# Mutating a nanobody against a bacterial PilZ domain-containing protein

The target was a bacterial PilZ domain-containing protein: MTKSRVLKRHHLIYYLEVFDLETNGLLGHLVDITTRGIKLVSKERLPLNKTFILKLMLPEGYFQEKEIHFEGKSLWSSNDINPDFFDTGFEVTSLSLEERKILRKLIEQIGFND

The starting nanobody, numbered sequentially rather than by an antibody scheme: QVQLQESGGGLVQAGGSLRLSCAASGSTSSFNVMGWYRQAPGKEREFVATIYAGGAAYYADSVKGRFTISRDNAKNTVYLQMNSLKPEDTAVYYCAVISSLGGFSESRVSYWGQGTQVTVSS

Folding the sequences together gives this model.
């Protein structure tokens, strides 16, 4: 199982970058997303129990916006199926109506969680 | 349907401190991302700081380390603690409800407060 691929029926496969807004440092790449949480994959372990303002880069061609910012708390980490990588699960602590619409469209258009 | 009322502005000497408050009323679903902007005479309104409902905060470089934004969700109130004030901090300070879509330009602000004057004398 690869770090970057989610099996899809009707959508494109993306490696969406996720940054820490405060530091502008890359936290990892989006592997899974729901309206309640996200999972990232990264080459280094991320701090746990830390609340970030996450900057998710949106795919071109599907959205007017280039990026979306939202609050997320790192809850758990584990080794990825690929032993060179780590998975980190985030709880998304609050979302505006606008943010929820974008995340739902992202799920539908690029096929996470199928 | 959000109304924002700032308070706590005033005249203060350089090096001094001031604490601004912003009381919000109306729909709490609009209260997810709030912050402060400021406008000095003859300049455009600029971003100062923002805070999310869960407490995550982000600051403009010009105020980082000197200003602290906080919120009391039970009171629907956001605060800006301003320390080590400089004459260049003189401005009208506006409370804002901000869209989380994109950056922090004033075009992303959904609701503005009336503003409160802060004057820092040398």
């Amino acid at each position: 199982m690869t770090k970057s691929r989610v099996l899809k029926r009707h959508h494109l496969i993306y490696y969406l970058e996720v940054f820490d807004l405060e530091t502008n440092g890359l936290l990892g790449h989006l592997v899974d997303i729901t309206t309640r949480g996200i999972k990232l994959v990264s080459k280094e372990r991320l701090p746990l129990n830390k609340t970030f303002i996450l900057k998710l880069m949106l795919p071109e061609g599907y959205f007017q916006e280039k990026e979306i910012h939202f609050e997320g708390k790192s809850l758990w980490s584990s080794n990825d199926i690929n032993p060179d990588f780590f998975d980190t699960g985030f709880e998304v602590t609050s979302l505006s109506l606008e943010e929820r619409k974008i995340l739902r469209k992202l799920i539908e258009q690029i096929g996470f969680n199928d | 349907q959000v109304q924002l009322q700032e308070s706590g502005g005033g005249l203060v000497q350089a090096g001094g401190s001031l604490r601004l408050s912003c009381a919000a009323s109306g729909s709490t679903s609009s209260f997810n991302v709030m912050g402060w902007y400021r406008q000095a005479p003859g300049k455009e309104r600029e971003f100062v700081a923002t805070i999310y409902a869960g407490g995550a905060a982000y600051y403009a470089d010009s105020v980082k380390g000197r200003f602290t934004i906080s919120r009391d969700n039970a009171k629907n109130t956001v605060y800006l603690q301003m320390n080590s004030l400089k004459p260049e901090d003189t401005a009208v300070y506006y409370c804002a409800v901000i869209s989380s879509l994109g950056g922090f330009s004033e075009s992303r602000v959904s609701y503005w407060g009336q503003g409160t004057q802060v004057t820092v004398s040398s």

All structures and binding changes described here were computed, and none was measured in the lab.

1. Put simply, N32L with L101Q was predicted to make the nanobody stick to the target far less tightly. In CDR1, Asn32 had hydrogen-bonded to target Ser94, while Leu101 in CDR3 had rested against target Glu65, Ile68, Glu98 and Ile102. The mutant could not be placed reliably, so its contacts were unknown. Leucine cannot make that side-chain hydrogen bond, and glutamine brings an amide to a partly greasy patch, so either could have been responsible. The starting sequence remained the working design.

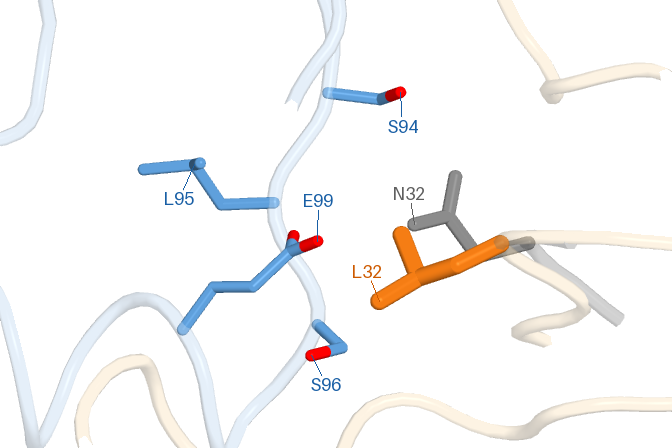
N32L, overlaid on the earlier pose near target Ser94 and Glu99, with the old side chain gray, the new one orange and target residues blue. Each close-up shows one of several predicted models, with close polar atoms joined by dashes; the text follows the consensus of the predictions, so the two can differ.

2. After Y52F and L101F, the modelled interface was plausibly more stable. Without its hydroxyl, the CDR2 ring at 52 kept target Ile53 and Glu71 and also reached His69, Phe70 and Ser94. Phe101 retained target Glu65, Ile68 and Ile102, gave up Glu98, and picked up Leu58 and Glu99. Both rings seemed to bury more surface, though their contributions could not be separated. Both mutations were carried forward.

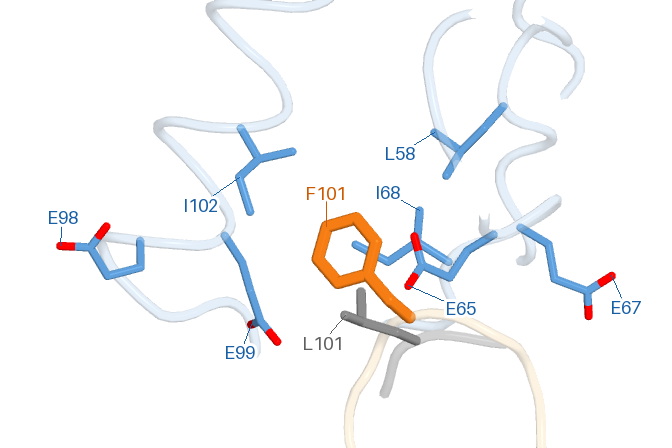
L101F among target Leu58, Glu65, Ile68 and Ile102.

3. G55K with F101Y was worth a look, because it improved predicted binding. Lys55 in CDR2 merely kept glycine's backbone hydrogen bond to target Glu71. Tyr101 stayed against target Leu58, Glu65 and Ile102, traded Ile68 and Glu99 for Glu98, and added hydrogen bonds to the backbone of Gln64 and Glu65. Nearby, binder Ser99 gained a hydrogen bond to target Glu98, and binder Asn32 to Glu99. The tyrosine hydroxyl, anchoring the ring to a target loop, was the likelier source of the gain, although it was not tested alone. This became the working design.

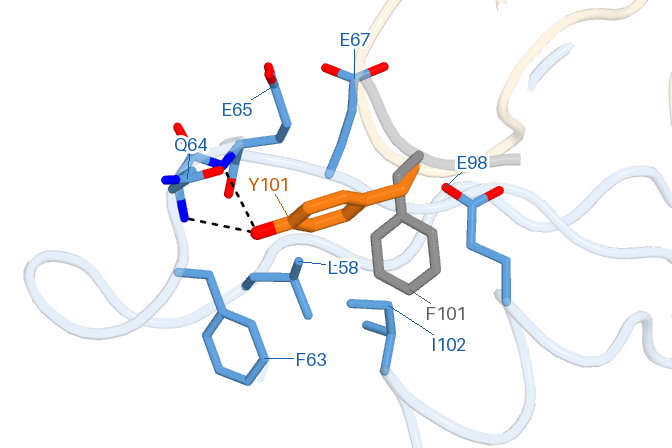
F101Y beside target Leu58, Gln64, Glu65 and Ile102.

4. As a result of K55G and S100T, predicted affinity increased. The restored Gly55 still bonded to target Glu71, suggesting that the lysine side chain had been dispensable. In CDR3, Thr100 kept serine's backbone pairing with target His69 and its hydrogen bond to Glu99. It lost some packing against Glu99 but hydrogen-bonded more extensively with His69, while binder Asn32 let go of Glu99. Threonine's branched side chain favors an extended backbone, which may have suited pairing with this target strand. Both mutations were kept.

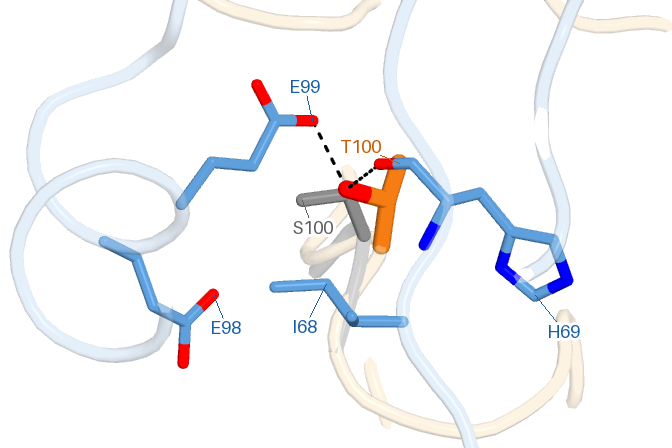
S100T next to target Ile68, His69, Glu98 and Glu99.

5. Y101F and G102F, applied to the working design, yielded a much looser predicted binder, with no dependable binding mode. Tyr101, which by now also touched target Phe63, lost the hydroxyl that could bond to the target backbone. Gly102 in CDR3 had paired backbone to backbone with target Glu67 and bonded to His69, and a ring there may have crowded that close approach. Neither mutation was retained.

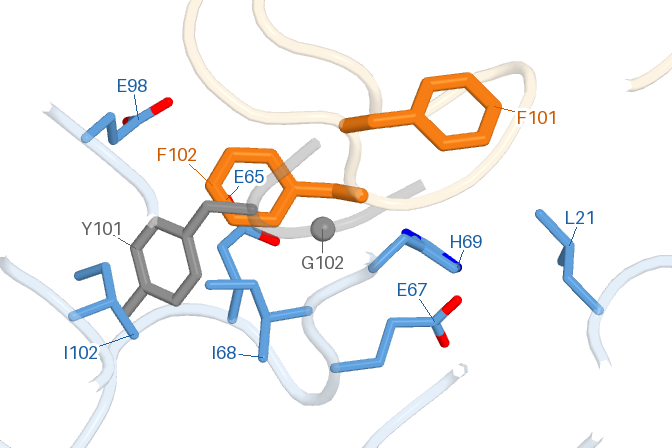
Y101F and G102F, overlaid on the earlier pose near target Glu65, Glu67, His69 and Ile102.

6. Benchmarked against the working design, the A53R and Y101F mutant ranked far lower for predicted binding. Ala53 in CDR2 had only grazed target Glu71 and Ser94, and arginine still just brushed Glu71, forming no salt bridge. Phe101 stayed in its hydrophobic site but lost the hydrogen bonds to the target's Gln64 and Glu65 backbone. Binder Ser99 also released target Glu98, and Thr100 lost part of its hold on His69. This suggested that the hydroxyl helped position the whole loop, though the arginine may have contributed to the loss. The mutant was dropped.

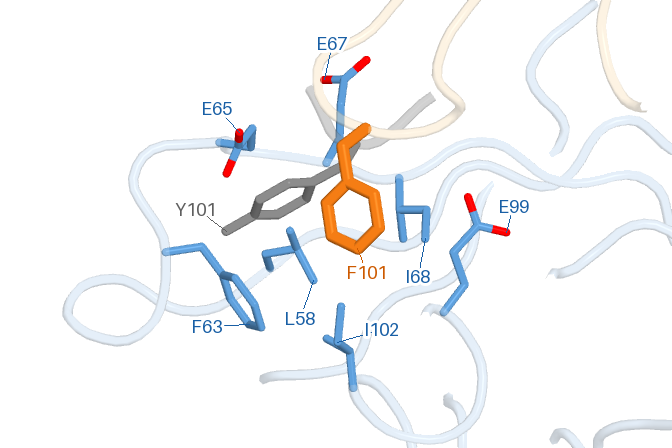
Y101F among target Leu58, Phe63, Glu65, Ile68 and Ile102.

7. In short, S99D with F104L was expected to make the nanobody stick less tightly. In CDR3, Ser99 had hydrogen-bonded to target Glu98, whereas aspartate found no lasting partner, perhaps because the carboxylates repelled each other. Phe104, in the same loop, had spanned target Leu21 and His69, but the smaller leucine reached only His69. Binder Thr100 also lost its backbone pairing with His69. The working design was unchanged.

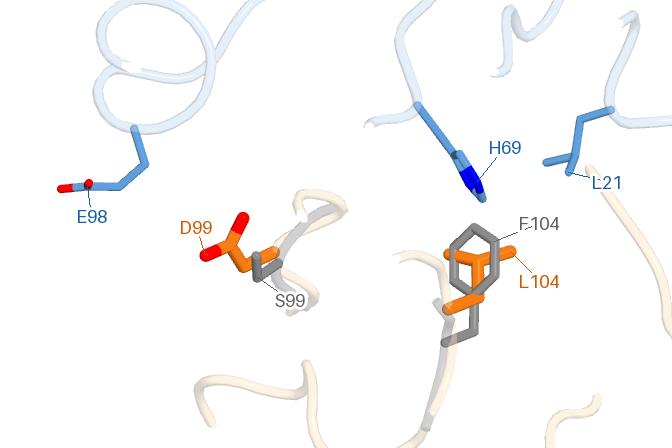
F104L and S99D with target Leu21, His69 and Glu98.

8. With S99D and G102P, the modelled interface was plausibly far less stable, and the nanobody's position became uncertain. Aspartate again replaced the serine that had bonded to target Glu98. Proline has no backbone NH and restricts the chain, so it was probably a poor substitute for the glycine that had paired with target Glu67. Both mutations were discarded.

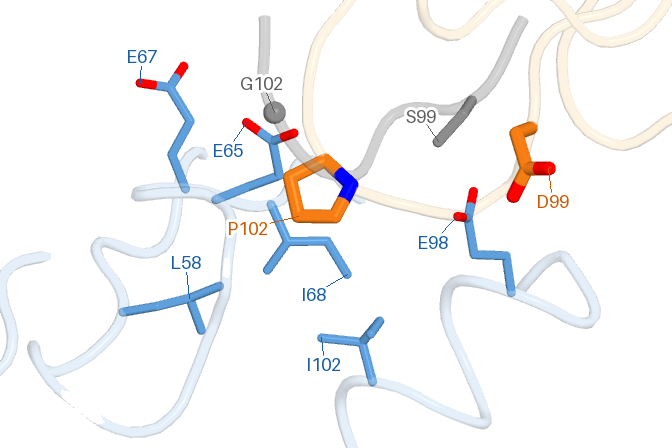
G102P and S99D, overlaid on the earlier pose near target Glu67, Ile68 and Glu98.

9. A53W with Y58R was worth a look, because it greatly impaired predicted binding. Ala53 had sat at the fringe of target Glu71 and Ser94, and Tyr58 in CDR2 had lain against target Leu21 and Glu22. No trustworthy complex emerged. As with arginine earlier, there may have been too little room for a large residue at 53, but losing the ring over Leu21 could equally have mattered. Neither mutation was kept.

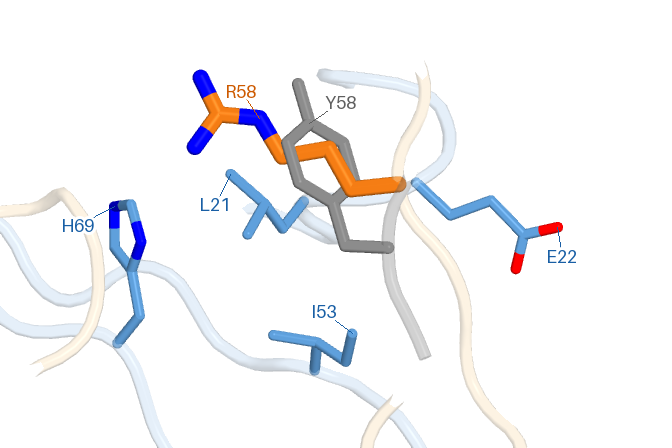
Y58R with target Leu21, Glu22, Ile53 and His69.

10. Following S99T and Y101N, predicted affinity fell sharply, and the model settled on no clear arrangement. Threonine retained a hydroxyl like the one that had bonded to target Glu98, though with an added methyl group. Asparagine was the more drastic change, probably too short and polar to cover target Leu58, Phe63 and Ile102 or reach the loop backbone as tyrosine had. The working design stayed as it was.

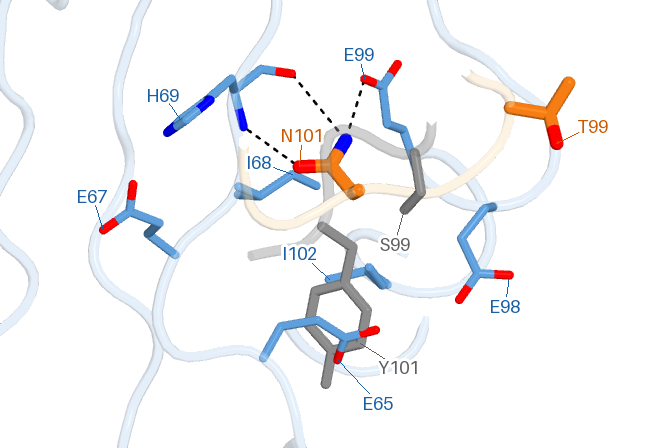
Y101N and S99T near target Glu65, Ile68, Glu98 and Ile102.

11. A56M and G102D, introduced together, yielded a far looser predicted binder that could not be positioned with confidence. Ala56 in CDR2 had nestled against target Ile53 and Glu71, bonding to the latter through its backbone, and methionine may have been too long for that fit. Aspartate at 102 would have brought both bulk and negative charge next to target Glu67. Both were set aside.

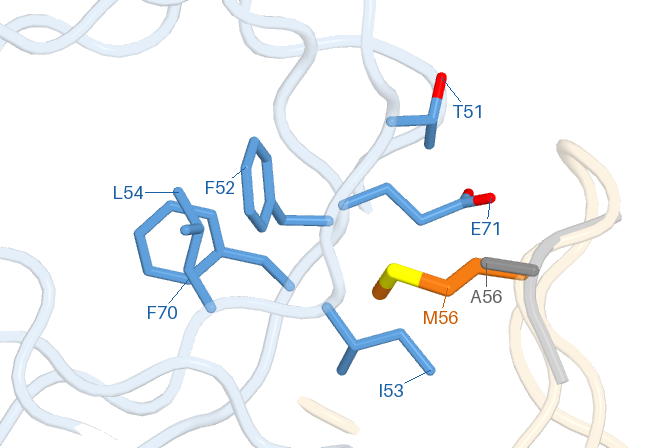
A56M, overlaid on the earlier pose near target Ile53, Phe70 and Glu71.

12. Compared with the working design, the G55V and Y101F mutant ranked far lower for predicted binding and gave no reliable geometry. Branched valine may have strained the CDR2 turn where Gly55 had bonded to target Glu71. Phenylalanine again removed the hydroxyl that could bond to the target's Gln64 and Glu65 backbone. Every return to Phe101 had now fared badly, though always alongside another mutation. This mutant was not pursued.

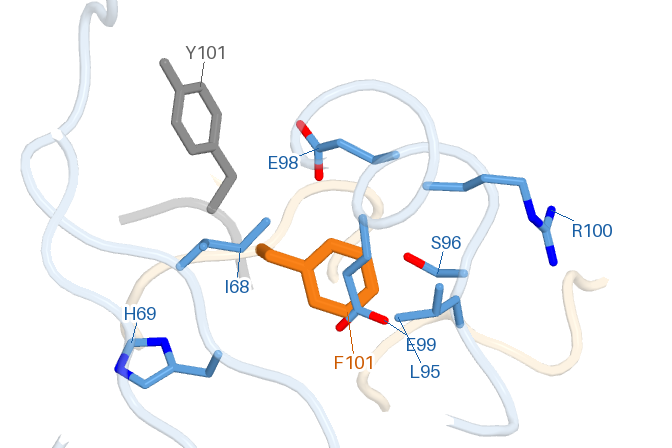
Y101F, overlaid on the earlier pose, with target Ile68, His69, Glu98 and Glu99.

13. Put simply, F52Y with S99H was predicted to make the nanobody stick much less tightly, and its placement was unresolved. Phe52 had covered target Ile53, His69, Phe70 and Glu71. Tyrosine there had been compatible with a defined complex in the starting design, so suspicion fell more on histidine, which is much bulkier than the serine that had bonded to target Glu98. Neither mutation was adopted.

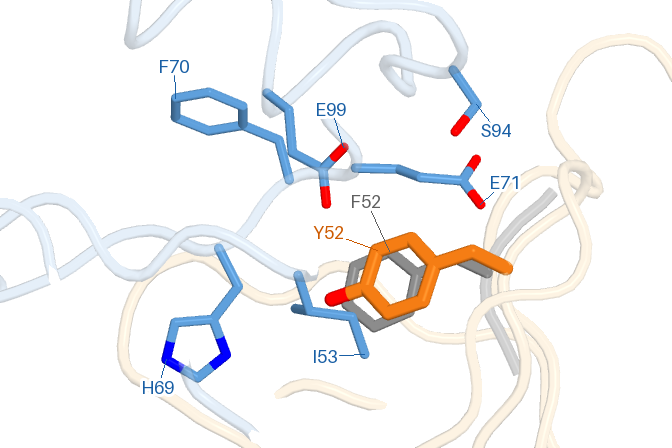
F52Y beside target Ile53, His69, Phe70 and Glu71.

14. The predicted interface after G54A and Y58W was plausibly much less stable, with no well-defined orientation. Gly54 in CDR2 had offered a backbone hydrogen bond to target Glu71, and even a methyl group can disfavor a turn shaped around glycine. Tryptophan might also have been too large for tyrosine's place against target Leu21 and Glu22. The cause remained open, and the working design stood.

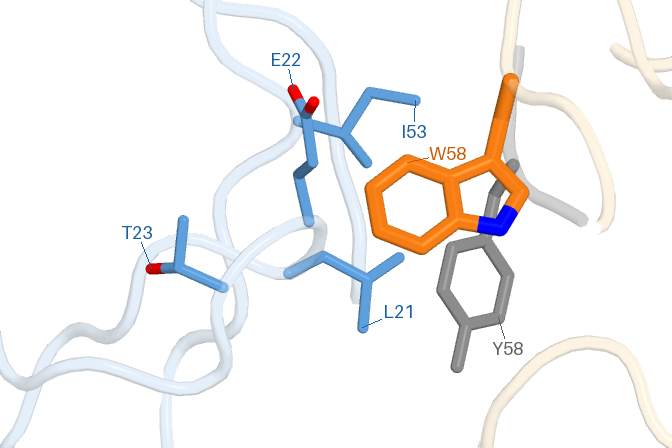
Y58W near target Leu21, Glu22, Thr23 and Ile53.

15. F31D with G55A was worth a look, because it improved predicted binding. Phe31 in CDR1 had leaned on target Ser94, whereas Asp31 formed a salt bridge with target Arg100. Ala55 lost the backbone hydrogen bond to target Glu71 and only skimmed that residue. Elsewhere, binder Tyr58 left target Glu22, which formed a salt bridge with framework Lys64. The new charge pairs plausibly outweighed the lost contacts, though neither mutation was isolated. Both entered the working design.

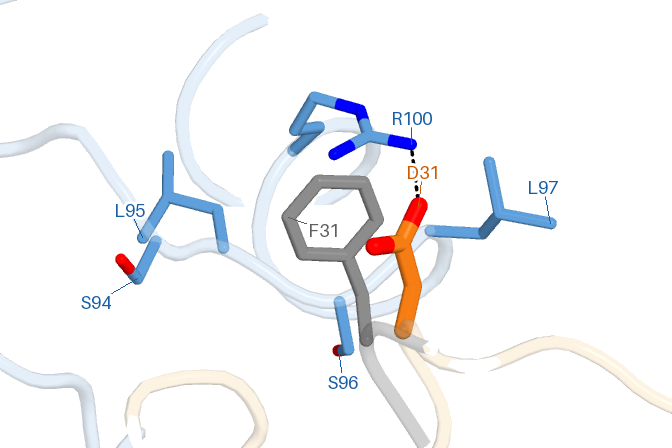
F31D near target Ser94, Ser96 and Arg100.

16. As a result of A55G and Y101L, predicted affinity decreased. Gly55 recovered its hydrogen bond to target Glu71. Leu101, however, touched only target Glu65, Ile68 and Ile102, giving up Leu58, Phe63, Glu98 and the hydrogen bonds to the loop backbone. Binder Thr100 and Gly102 also lost hydrogen bonds to target His69. The restored CDR2 bond apparently could not make up for losing the tyrosine, and the mutant was not kept.

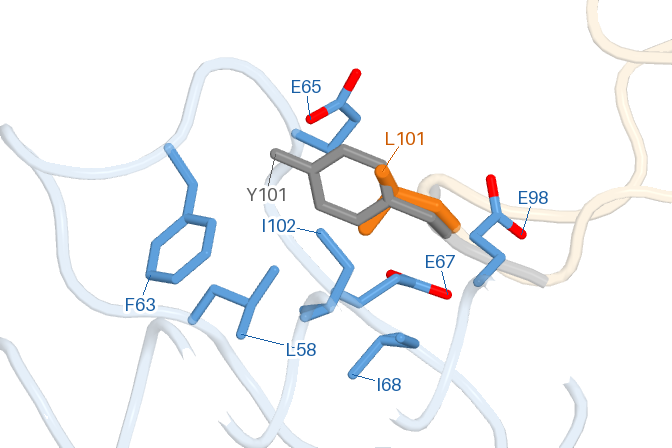
Y101L among target Leu58, Phe63, Glu65, Ile68 and Ile102.

The best design overall was mutant 15, which carried F31D, Y52F, G55A, S100T and L101Y. It had a confidently modelled interface and ranked far above the start for predicted binding: QVQLQESGGGLVQAGGSLRLSCAASGSTSSDNVMGWYRQAPGKEREFVATIFAGAAAYYADSVKGRFTISRDNAKNTVYLQMNSLKPEDTAVYYCAVISTYGGFSESRVSYWGQGTQVTVSS

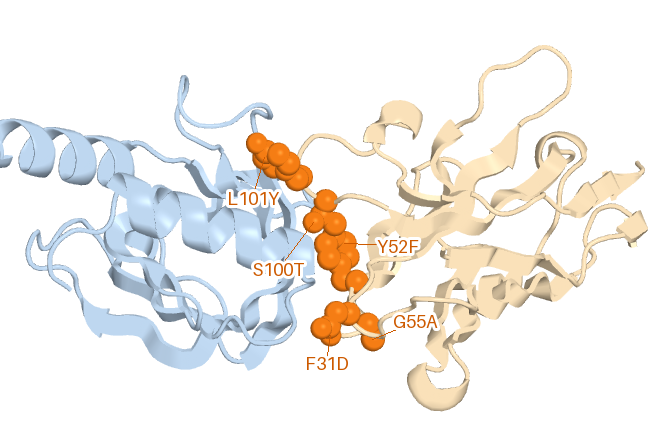
The final complex, with the target pale blue, the nanobody pale orange and the side chains that differ from the start shown as orange spheres.

The predictions favored a CDR3 laid closely along the target strand at Glu67 to His69, with threonine at binder position 100 and glycine at 102 pairing through their backbones. Between them, tyrosine suited position 101, its ring covering target Leu58, Phe63 and Ile102 and its hydroxyl reaching the Gln64 and Glu65 backbone. Small, neutral Ser99 suited target Glu98, and Phe104 spanned target Leu21 and His69.

In CDR2, the predictions favored phenylalanine at 52 over the target's Ile53 and His69 to Glu71, small residues from 53 to 56 near Glu71, and Tyr58 against target Leu21. Position 55 was somewhat forgiving, accepting glycine, alanine or lysine. Around this core, complementary charges paired binder Asp31 with target Arg100, binder Lys64 with target Glu22, and binder Arg108 with target Glu65 and Glu98.

The changes to avoid, by these predictions, were replacing Tyr101 or Gly102, putting acid or bulk at binder position 99, and crowding the CDR2 turn. Because the mutations came in pairs, each of these preferences remained an inference.